# Side-chain replacements in a minibinder against the 2-halobenzoate 1,2-dioxygenase small subunit

The target was the small subunit of 2-halobenzoate 1,2-dioxygenase from Pseudomonadota.

Target sequence: MNFASWQEQQQITQFLHHEARLLDEHRWAEWQDLFTPDGLYWVPLVKGQTDHVNHASLFCEDRMQRSVRARRLEQARAYSQQPATRTAHVIGNITLESQEDAALVVYSTFHLLEWRKFEQRMFGGTVLHTLQREGDDFRIRMKRVDLINCDAPHEALQVFL

Starting binder sequence: MPTYDFPNEEARRVYLRLAERAPDIPAEHFANSLFAYFLGDMGDPPFVEEYLDALVARLRRAR

Backbone model:
């Protein structure tokens, strides 16, 4: 187990909290800017899945795919007569799993309450952020979200986890 | 040809559109990758087609 310094832990925590706030406030363009140009958003379909190229995933999205979905969500919000989906993320158990040079792997857990079409749903699981340190900032090279119910039948997931 | 057992009609339609769009890529790579995203949320053809193009581009870069 690698322990972060107190200051490094605070920087990582602030970054993850900032990301969660961007998602809950529907600030999609700012969220996309947190990723490296080749950054990947990955939600595996099977617990312990290691292959996102030759095996199915719930989501496996590069910048182009995330942009299409973000634009769809933005257009629906601006022109829909339906209320926008609301979310609240709770991020916890933030732990520096490893660090090698400028690359960090950060573990966390999350709960997400979703309010959509007058129904409340809950999602939860673990998250691994592979971060690239860039001076005083971080960029996301990989956001892997392992839903606790990843292998259950899922309805449409109209949020970024 | 064996009958492919899709979990629902929406998944079947997505698979057929992917197979039509990029017949050179194995079906497993497509059907499974889009399964959960398109369940219950298929509808707006321009976004669906654009998303499928981006998916095919990513899969080809990874190969």
């Amino acid at each position: 187990m690698n322990f972060a310094s107190w200051q490094e832990q605070q920087q990582i925590t602030q970054f993850l909290h900032h990301e969660a706030r961007l998602l809950d406030e529907h600030r999609w363009a700012e969220w996309q800017d947190l990723f490296t140009p080749d950054g990947l958003y990955w939600v595996p379909l099977v617990k312990g899945q290691t292959d996102h190229v030759n095996h199915a995933s719930l989501f496996c999205e590069d910048r182009m795919q995330r942009s299409v979905r973000a634009r769809r969500l933005e257009q629906a919000r601006a022109y829909s007569q339906q209320p926008a989906t609301r979310t609240a993320h709770v991020i916890g158990n933030i732990t520096l799993e490893s660090q090698e040079d400028a690359a960090l792997v950060v573990y966390s857990t999350f709960h997400l309450l979703e309010w959509r079409k007058f129904e409340q749903r809950m999602f939860g699981g673990t998250v691994l952020h592979t971060l690239q340190r860039e001076g005083d900032d971080f960029r996301i090279r990989m956001k892997r979200v392992d839903l606790i119910n990843c292998d259950a039948p899922h309805e449409a997931l109209q949020v970024f986890l | 040809m064996p009958t492919y057992d899709f979990p629902n009609e929406e998944a079947r339609r997505v698979y057929l559109r992917l197979a039509e769009r990029a017949p050179d890529i194995p079906a497993e790579h497509f059907a499974n990758s889009l399964f959960a995203y398109f369940l219950g949320d298929m509808g707006d053809p321009p976004f669906v087609e654009e998303y499928l193009d981006a998916l095919v581009a990513r899969l080809r870069r990874a190969r």

Every structure and effect reported here rests on a computed prediction of the interface, not on measurement.

## The aromatic residues of helix 3, and sites in helix 2

Trial 1 combined the binder replacements Y51F and A62F, both in helix 3. In the starting design, which served as the first parent, Y51 hydrogen-bonded to target E61 and lay against E61, Q65 and V68, while A62 touched target V53. In this variant, predicted recognition of the target was poorer than in the parent, and no reliable binding mode emerged. Loss of the tyrosine hydroxyl that bonded to E61 may have been responsible, but so may the added bulk at position 62.

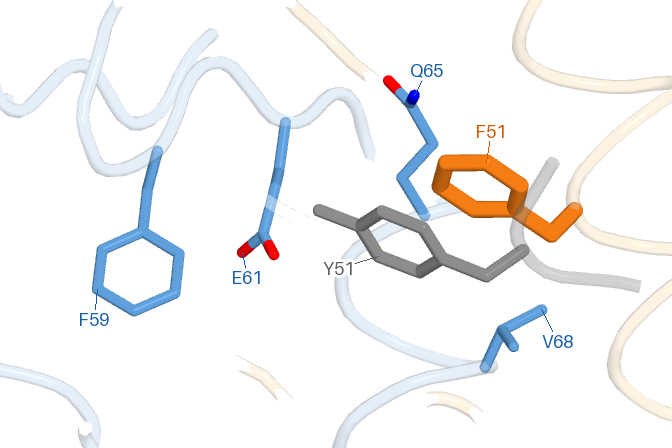
Y51F beside target F59, E61, Q65 and V68, with the old side chain in gray, the new one in orange and target residues in blue. In every panel, a dashed line is a polar contact in that particular model; a bond that most other predictions lack is treated as absent in the text.

Trial 2 introduced F47D in helix 3, where the phenylalanine rested on target R71, R72 and Q75. By the model's reckoning, the variant was a weaker binder than the parent, and it could not be placed with confidence. Although a carboxylate might seem suited to neighboring arginines, their long side chains probably offered a better surface for an aromatic ring.

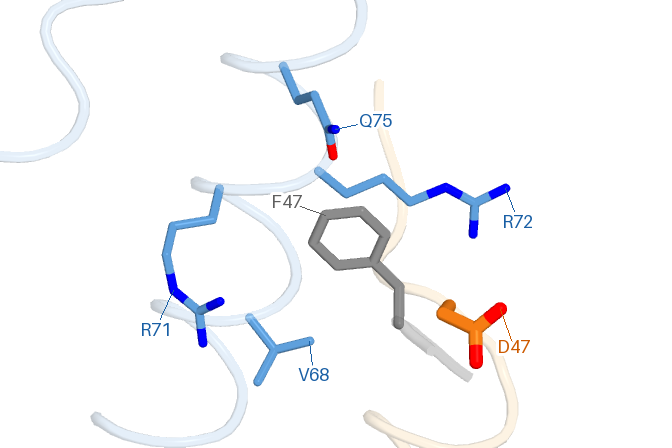
F47D, superposed on the parent's pose, with target V68, R71, R72 and Q75.

Trial 3 paired L39I in helix 2 with F47G. L39 had no persistent target contact, whereas F47 covered target R71, R72 and Q75. Predicted affinity fell relative to the parent, and the bound arrangement was uncertain. The replacements were not separated, but removal of the ring was the likelier cause in view of F47D, and glycine also tends to destabilize helices.

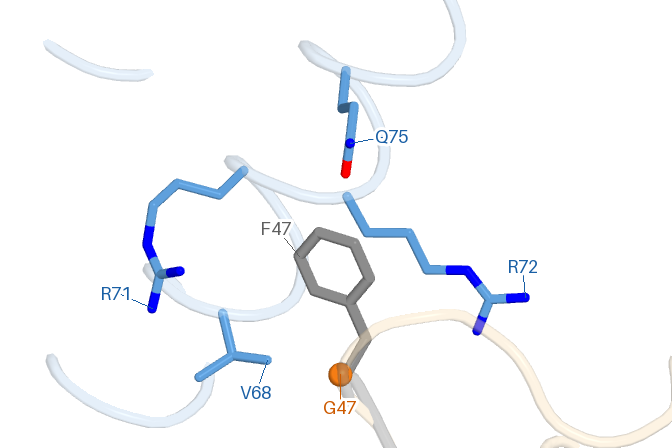
F47G, laid onto the parent's pose, near target V68, R71, R72 and Q75.

Trial 4 made H29S and Y37G in helix 2. H29 hydrogen-bonded to target N54, and Y37 only grazed target L58. As modeled, the pair appeared to leave binding essentially unaffected, and it was not retained. S29 bonded to the backbone of target V53, and G37 lay at the margin of target A156 and Q158. One polar contact may have stood in for another, and the tyrosine seemed to contribute little in this parent.

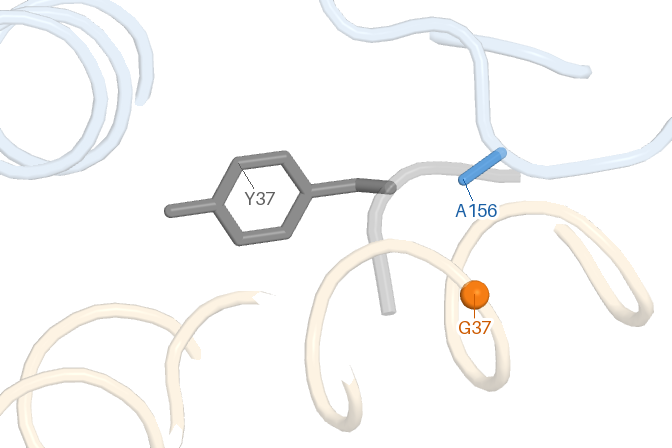
Y37G near target A156, with the parent binder laid onto the variant's pose.

Trial 5 combined Y37S with Y51W, replacing both the tyrosine that brushed target L58 and the one seated on target E61, Q65 and V68. The predicted interface was plausibly less stable than the parent's, with no dependable geometry. Since position 37 had tolerated glycine alongside H29S, suspicion fell on W51, whose larger indole might not reproduce the bond to E61. Its effect was not isolated, however.

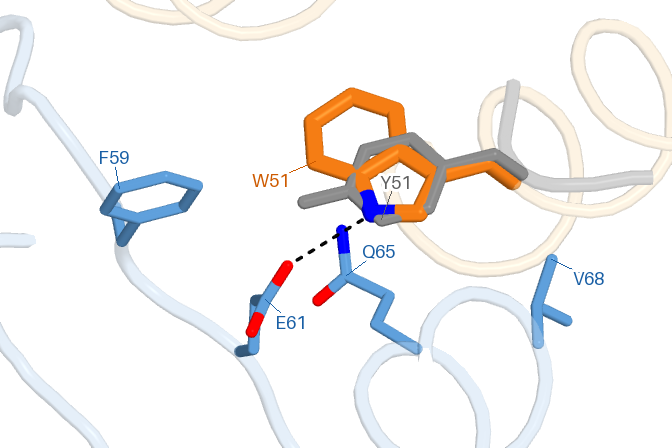
Y51W with target F59, E61, Q65 and V68.

Trial 6 joined Y37D, at the light contact with target L58, to F47P, at the ring lying on target R71, R72 and Q75. Recognition of the target was predicted to be poorer than in the parent, which therefore remained the starting design. New contacts could not be assigned reliably. Proline removed the ring and may have distorted helix 3, although the new charge at position 37 could also have contributed.

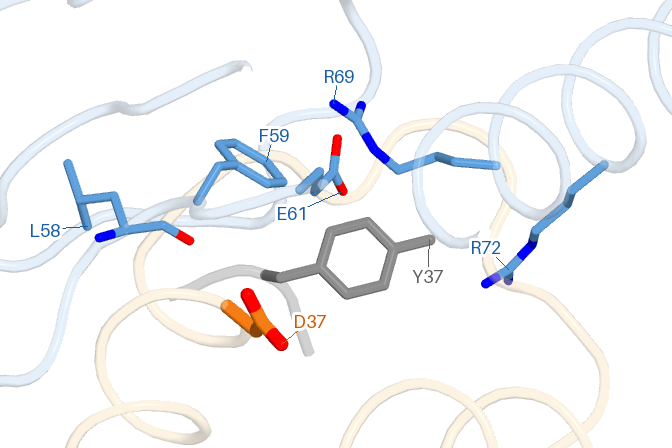
Y37D, superposed on the parent's pose, with target L58, F59, E61, R69 and R72.

## The target-facing side of helix 2

Trial 7 tested L39R, replacing a leucine that had no consistent partner on the target. The model judged the variant a stronger binder than the parent, and L39R was carried forward. R39 made only glancing contact with target H154 and A156. Elsewhere, binder E28 gained packing against target A56 and binder H29 a bond to the backbone of target V53, while binder D41 lost its packing against target A156 and Q158. The arginine's own contacts hardly explained the gain, which may have reflected a shift in how the helix was seated.

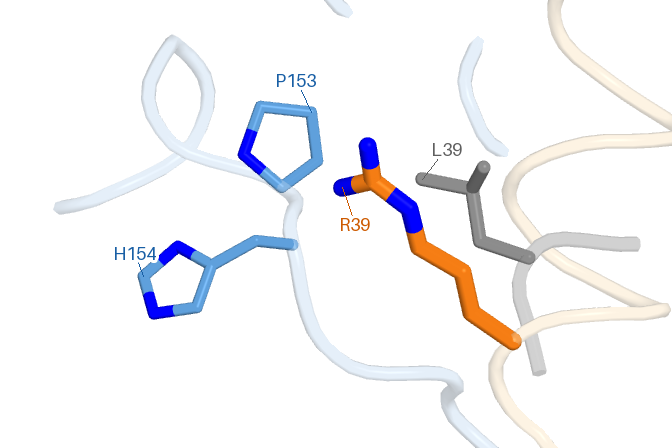
L39R near target P153 and H154.

Trial 8 combined H29I and G40S. In the new parent, H29 bonded to the backbone of target V53 and lay against H55 and A56, while the G40 backbone bonded to target R116 and Q158. Computed affinity stayed about level, and neither replacement was kept. I29 rested on target N54, H55 and A56, and S40 touched A156 and hydrogen-bonded to Q158. Binder E28 lost its contact with A56. Added packing may have roughly offset the lost hydrogen bonds.

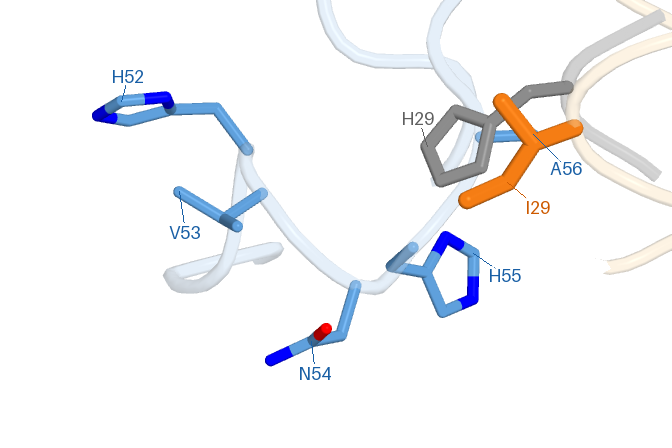
H29I beside target H52, V53, N54, H55 and A56.

Trial 9 introduced S33T and Y37W. S33 made no lasting target contact, whereas Y37 now lay against target F59 and R69. In the model, the pair appeared to enhance binding greatly, and both replacements entered the parent. T33 likewise had no regular partner, and W37 packed against R69. In the following binder loop, D41 gained a salt bridge to target R116 and M42 gained contacts with target R69 and R72, although binder A54 lost touch with target Q65. The broad indole may have suited the arginine and helped to position the loop, but an indirect contribution from T33 could not be excluded.

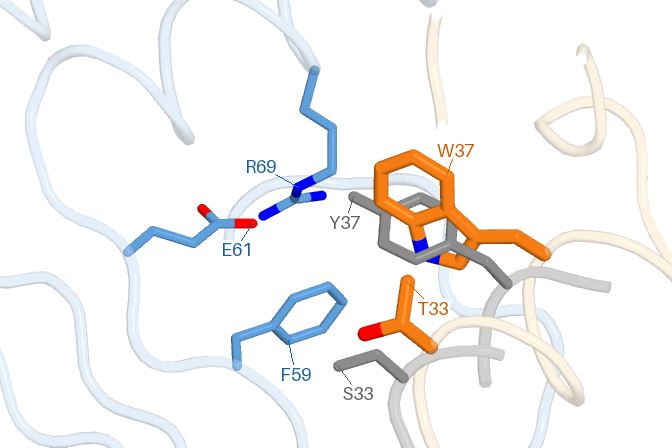
Y37W and S33T with target F59, E61 and R69.

## Helix 3 and its flanking loops

Trial 10 made E50G in helix 3, where the glutamate lay against target V68 and formed a salt bridge with R71. The modeled interface was plausibly far less stable than the parent's, and no well-defined complex was obtained. Glycine could supply neither the charge nor the packing, and it probably loosened the helix as well.

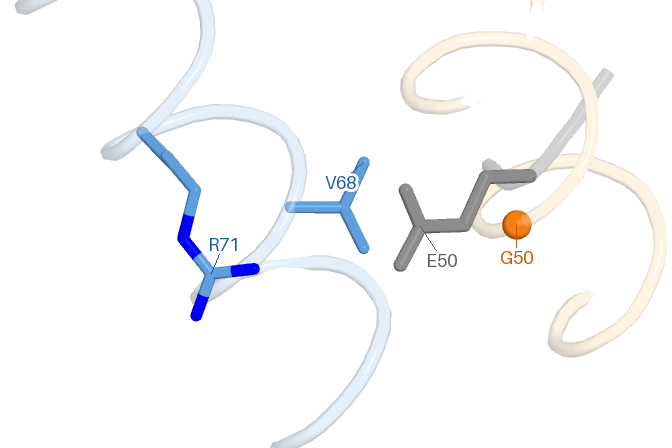
E50G opposite target V68 and R71.

Trial 11 tested F47Q, again exchanging the ring that covered target R71, R72 and Q75. Predicted recognition was much poorer than in the parent. Q47 still touched R72 and hydrogen-bonded to Q75, and the binder's M42 backbone gained a bond to R72. However, the binder lost the D41 salt bridge to target R116, along with the packing of D44 against target R72 and of H29 against target H55. As with aspartate, a polar group apparently could not substitute for the flat aromatic surface.

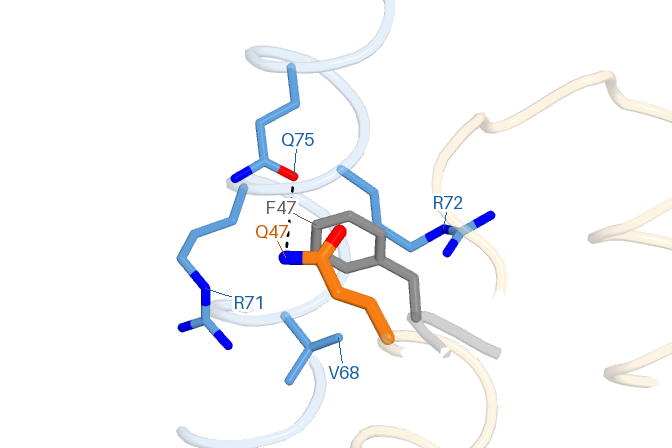
F47Q among target V68, R71, R72 and Q75.

Trial 12 placed M42D in the loop between helices 2 and 3, where the methionine contacted target R69, R72, L73 and Q158. Expected affinity fell relative to the parent. D42 scarcely reached R72 and Q158, and binder D44 no longer lay against R72. Despite the nearby positive charges, this site seemed to prefer a long, flexible, nonpolar side chain able to reach L73.

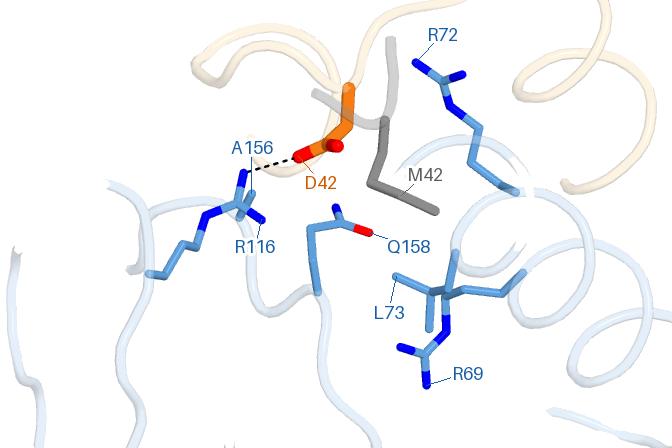
M42D with target R69, R72, L73, R116, A156 and Q158.

Trial 13 introduced R63W at the binder's C terminus, where the arginine rested on target V53. By the model's estimate, the variant was a much weaker binder than the parent. W63 found no stable contact, although binder A54 regained its packing against target Q65. The rigid indole may have been unable to reach V53 as the flexible arginine had, but the contacts did not account for so large an effect.

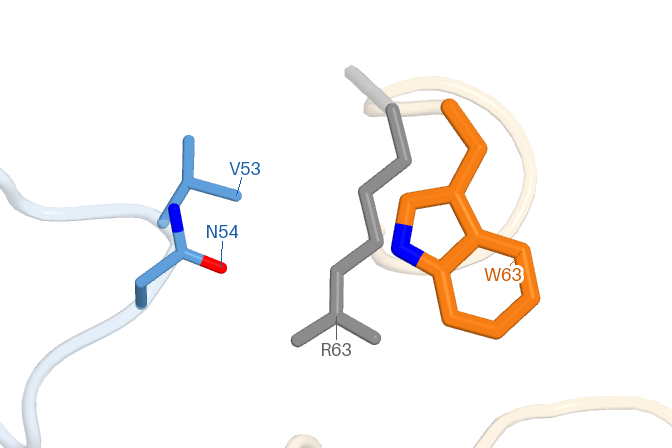
R63W near target V53 and N54.

Trial 14 made A54K in helix 3, where the alanine's methyl group sat against target M64. Predicted affinity fell sharply relative to the parent, and the variant's position on the target was unresolved. The binder and target helices probably approached too closely here to accommodate a long, charged side chain.

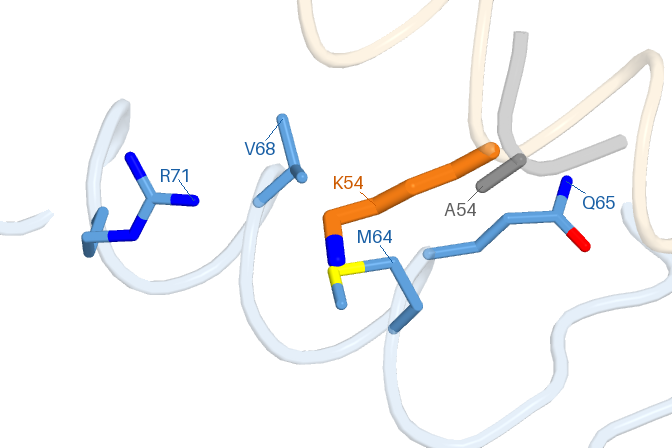
A54K, laid onto the parent's pose, with target M64, Q65, V68 and R71.

## Positions facing target A156 and Q65

Trial 15 tested G40A at the end of helix 2. In the parent, which carried S33T, Y37W and L39R, the glycine only skimmed target A156 and Q158. The modeled replacement appeared to enhance binding and was carried forward. A40 packed against A156, and its backbone bonded to target R116. The binder's M42 backbone gained a bond to target R72 and Y51 gained contact with target R69, while H29 lost contact with target H55. A methyl group may have filled a small gap and steadied the helix. Serine, which favors helices less, had also reached A156 without a net gain, though in an earlier parent and together with H29I.

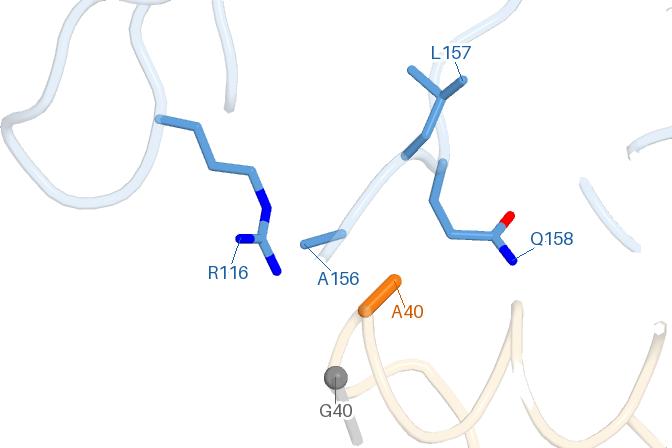
G40A beside target R116, A156, L157 and Q158.

Trial 16 introduced L55Q in helix 3, where the leucine made only marginal contact with target Q65. The computed interface was plausibly much less stable, and the parent was kept. Q55 hydrogen-bonded to Q65, and binder H29, F47 and A62 gained packing against target H55, V68 and V53, respectively. However, binder E28 and H29 lost their bonds to the target backbone at A56 and V53, and E28 no longer touched H55. The leucine may have supported the binder's own hydrophobic core, so that a polar replacement displaced helix 2.

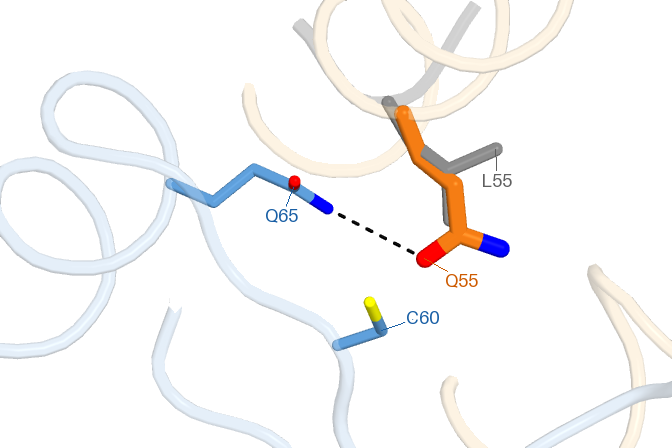
L55Q with target C60 and Q65.

## The interface as a whole

The best design was the variant from trial 15, which carried S33T, Y37W, L39R and G40A. It was predicted to bind far better than the starting design, and its interface was modeled with confidence.

Final binder sequence: MPTYDFPNEEARRVYLRLAERAPDIPAEHFANTLFAWFRADMGDPPFVEEYLDALVARLRRAR

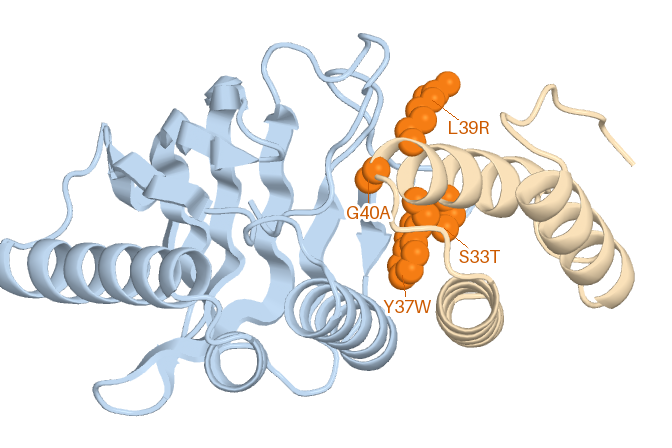
The final complex, with the target in pale blue, the binder in pale orange and the side chains that differ from the start as orange spheres.

On binder helix 3, the predictions favored an aromatic ring at position 47 against target R71, R72 and Q75, a glutamate at 50 paired with target R71, and a small residue at 54 against target M64. Tyrosine at 51, bonded to target E61, also seemed preferable, although it was never replaced alone. Binder R58 and R61 made polar contacts with target C60, Q65 and D62 but were not tested.

In helix 2 and the following loop, the predictions favored tryptophan at 37 against target R69 and R72, introduced together with threonine at 33. They also favored arginine at 39, alanine at 40 against target A156, and methionine at 42 reaching target L73. Binder D41 complemented these residues through salt bridges to target R116 and K117. Position 29 tolerated both serine and isoleucine in paired replacements.

The predictions argued against trading the nonpolar packing at 42 or 47 for acidic or polar groups, even beside the target's arginines. They also disfavored glycine at 50, lysine at 54, tryptophan at 63 and glutamine at 55. At both 47 and 55, a new hydrogen bond to the target accompanied much weaker predicted binding, so the original hydrophobic side chains remained the preferred choice.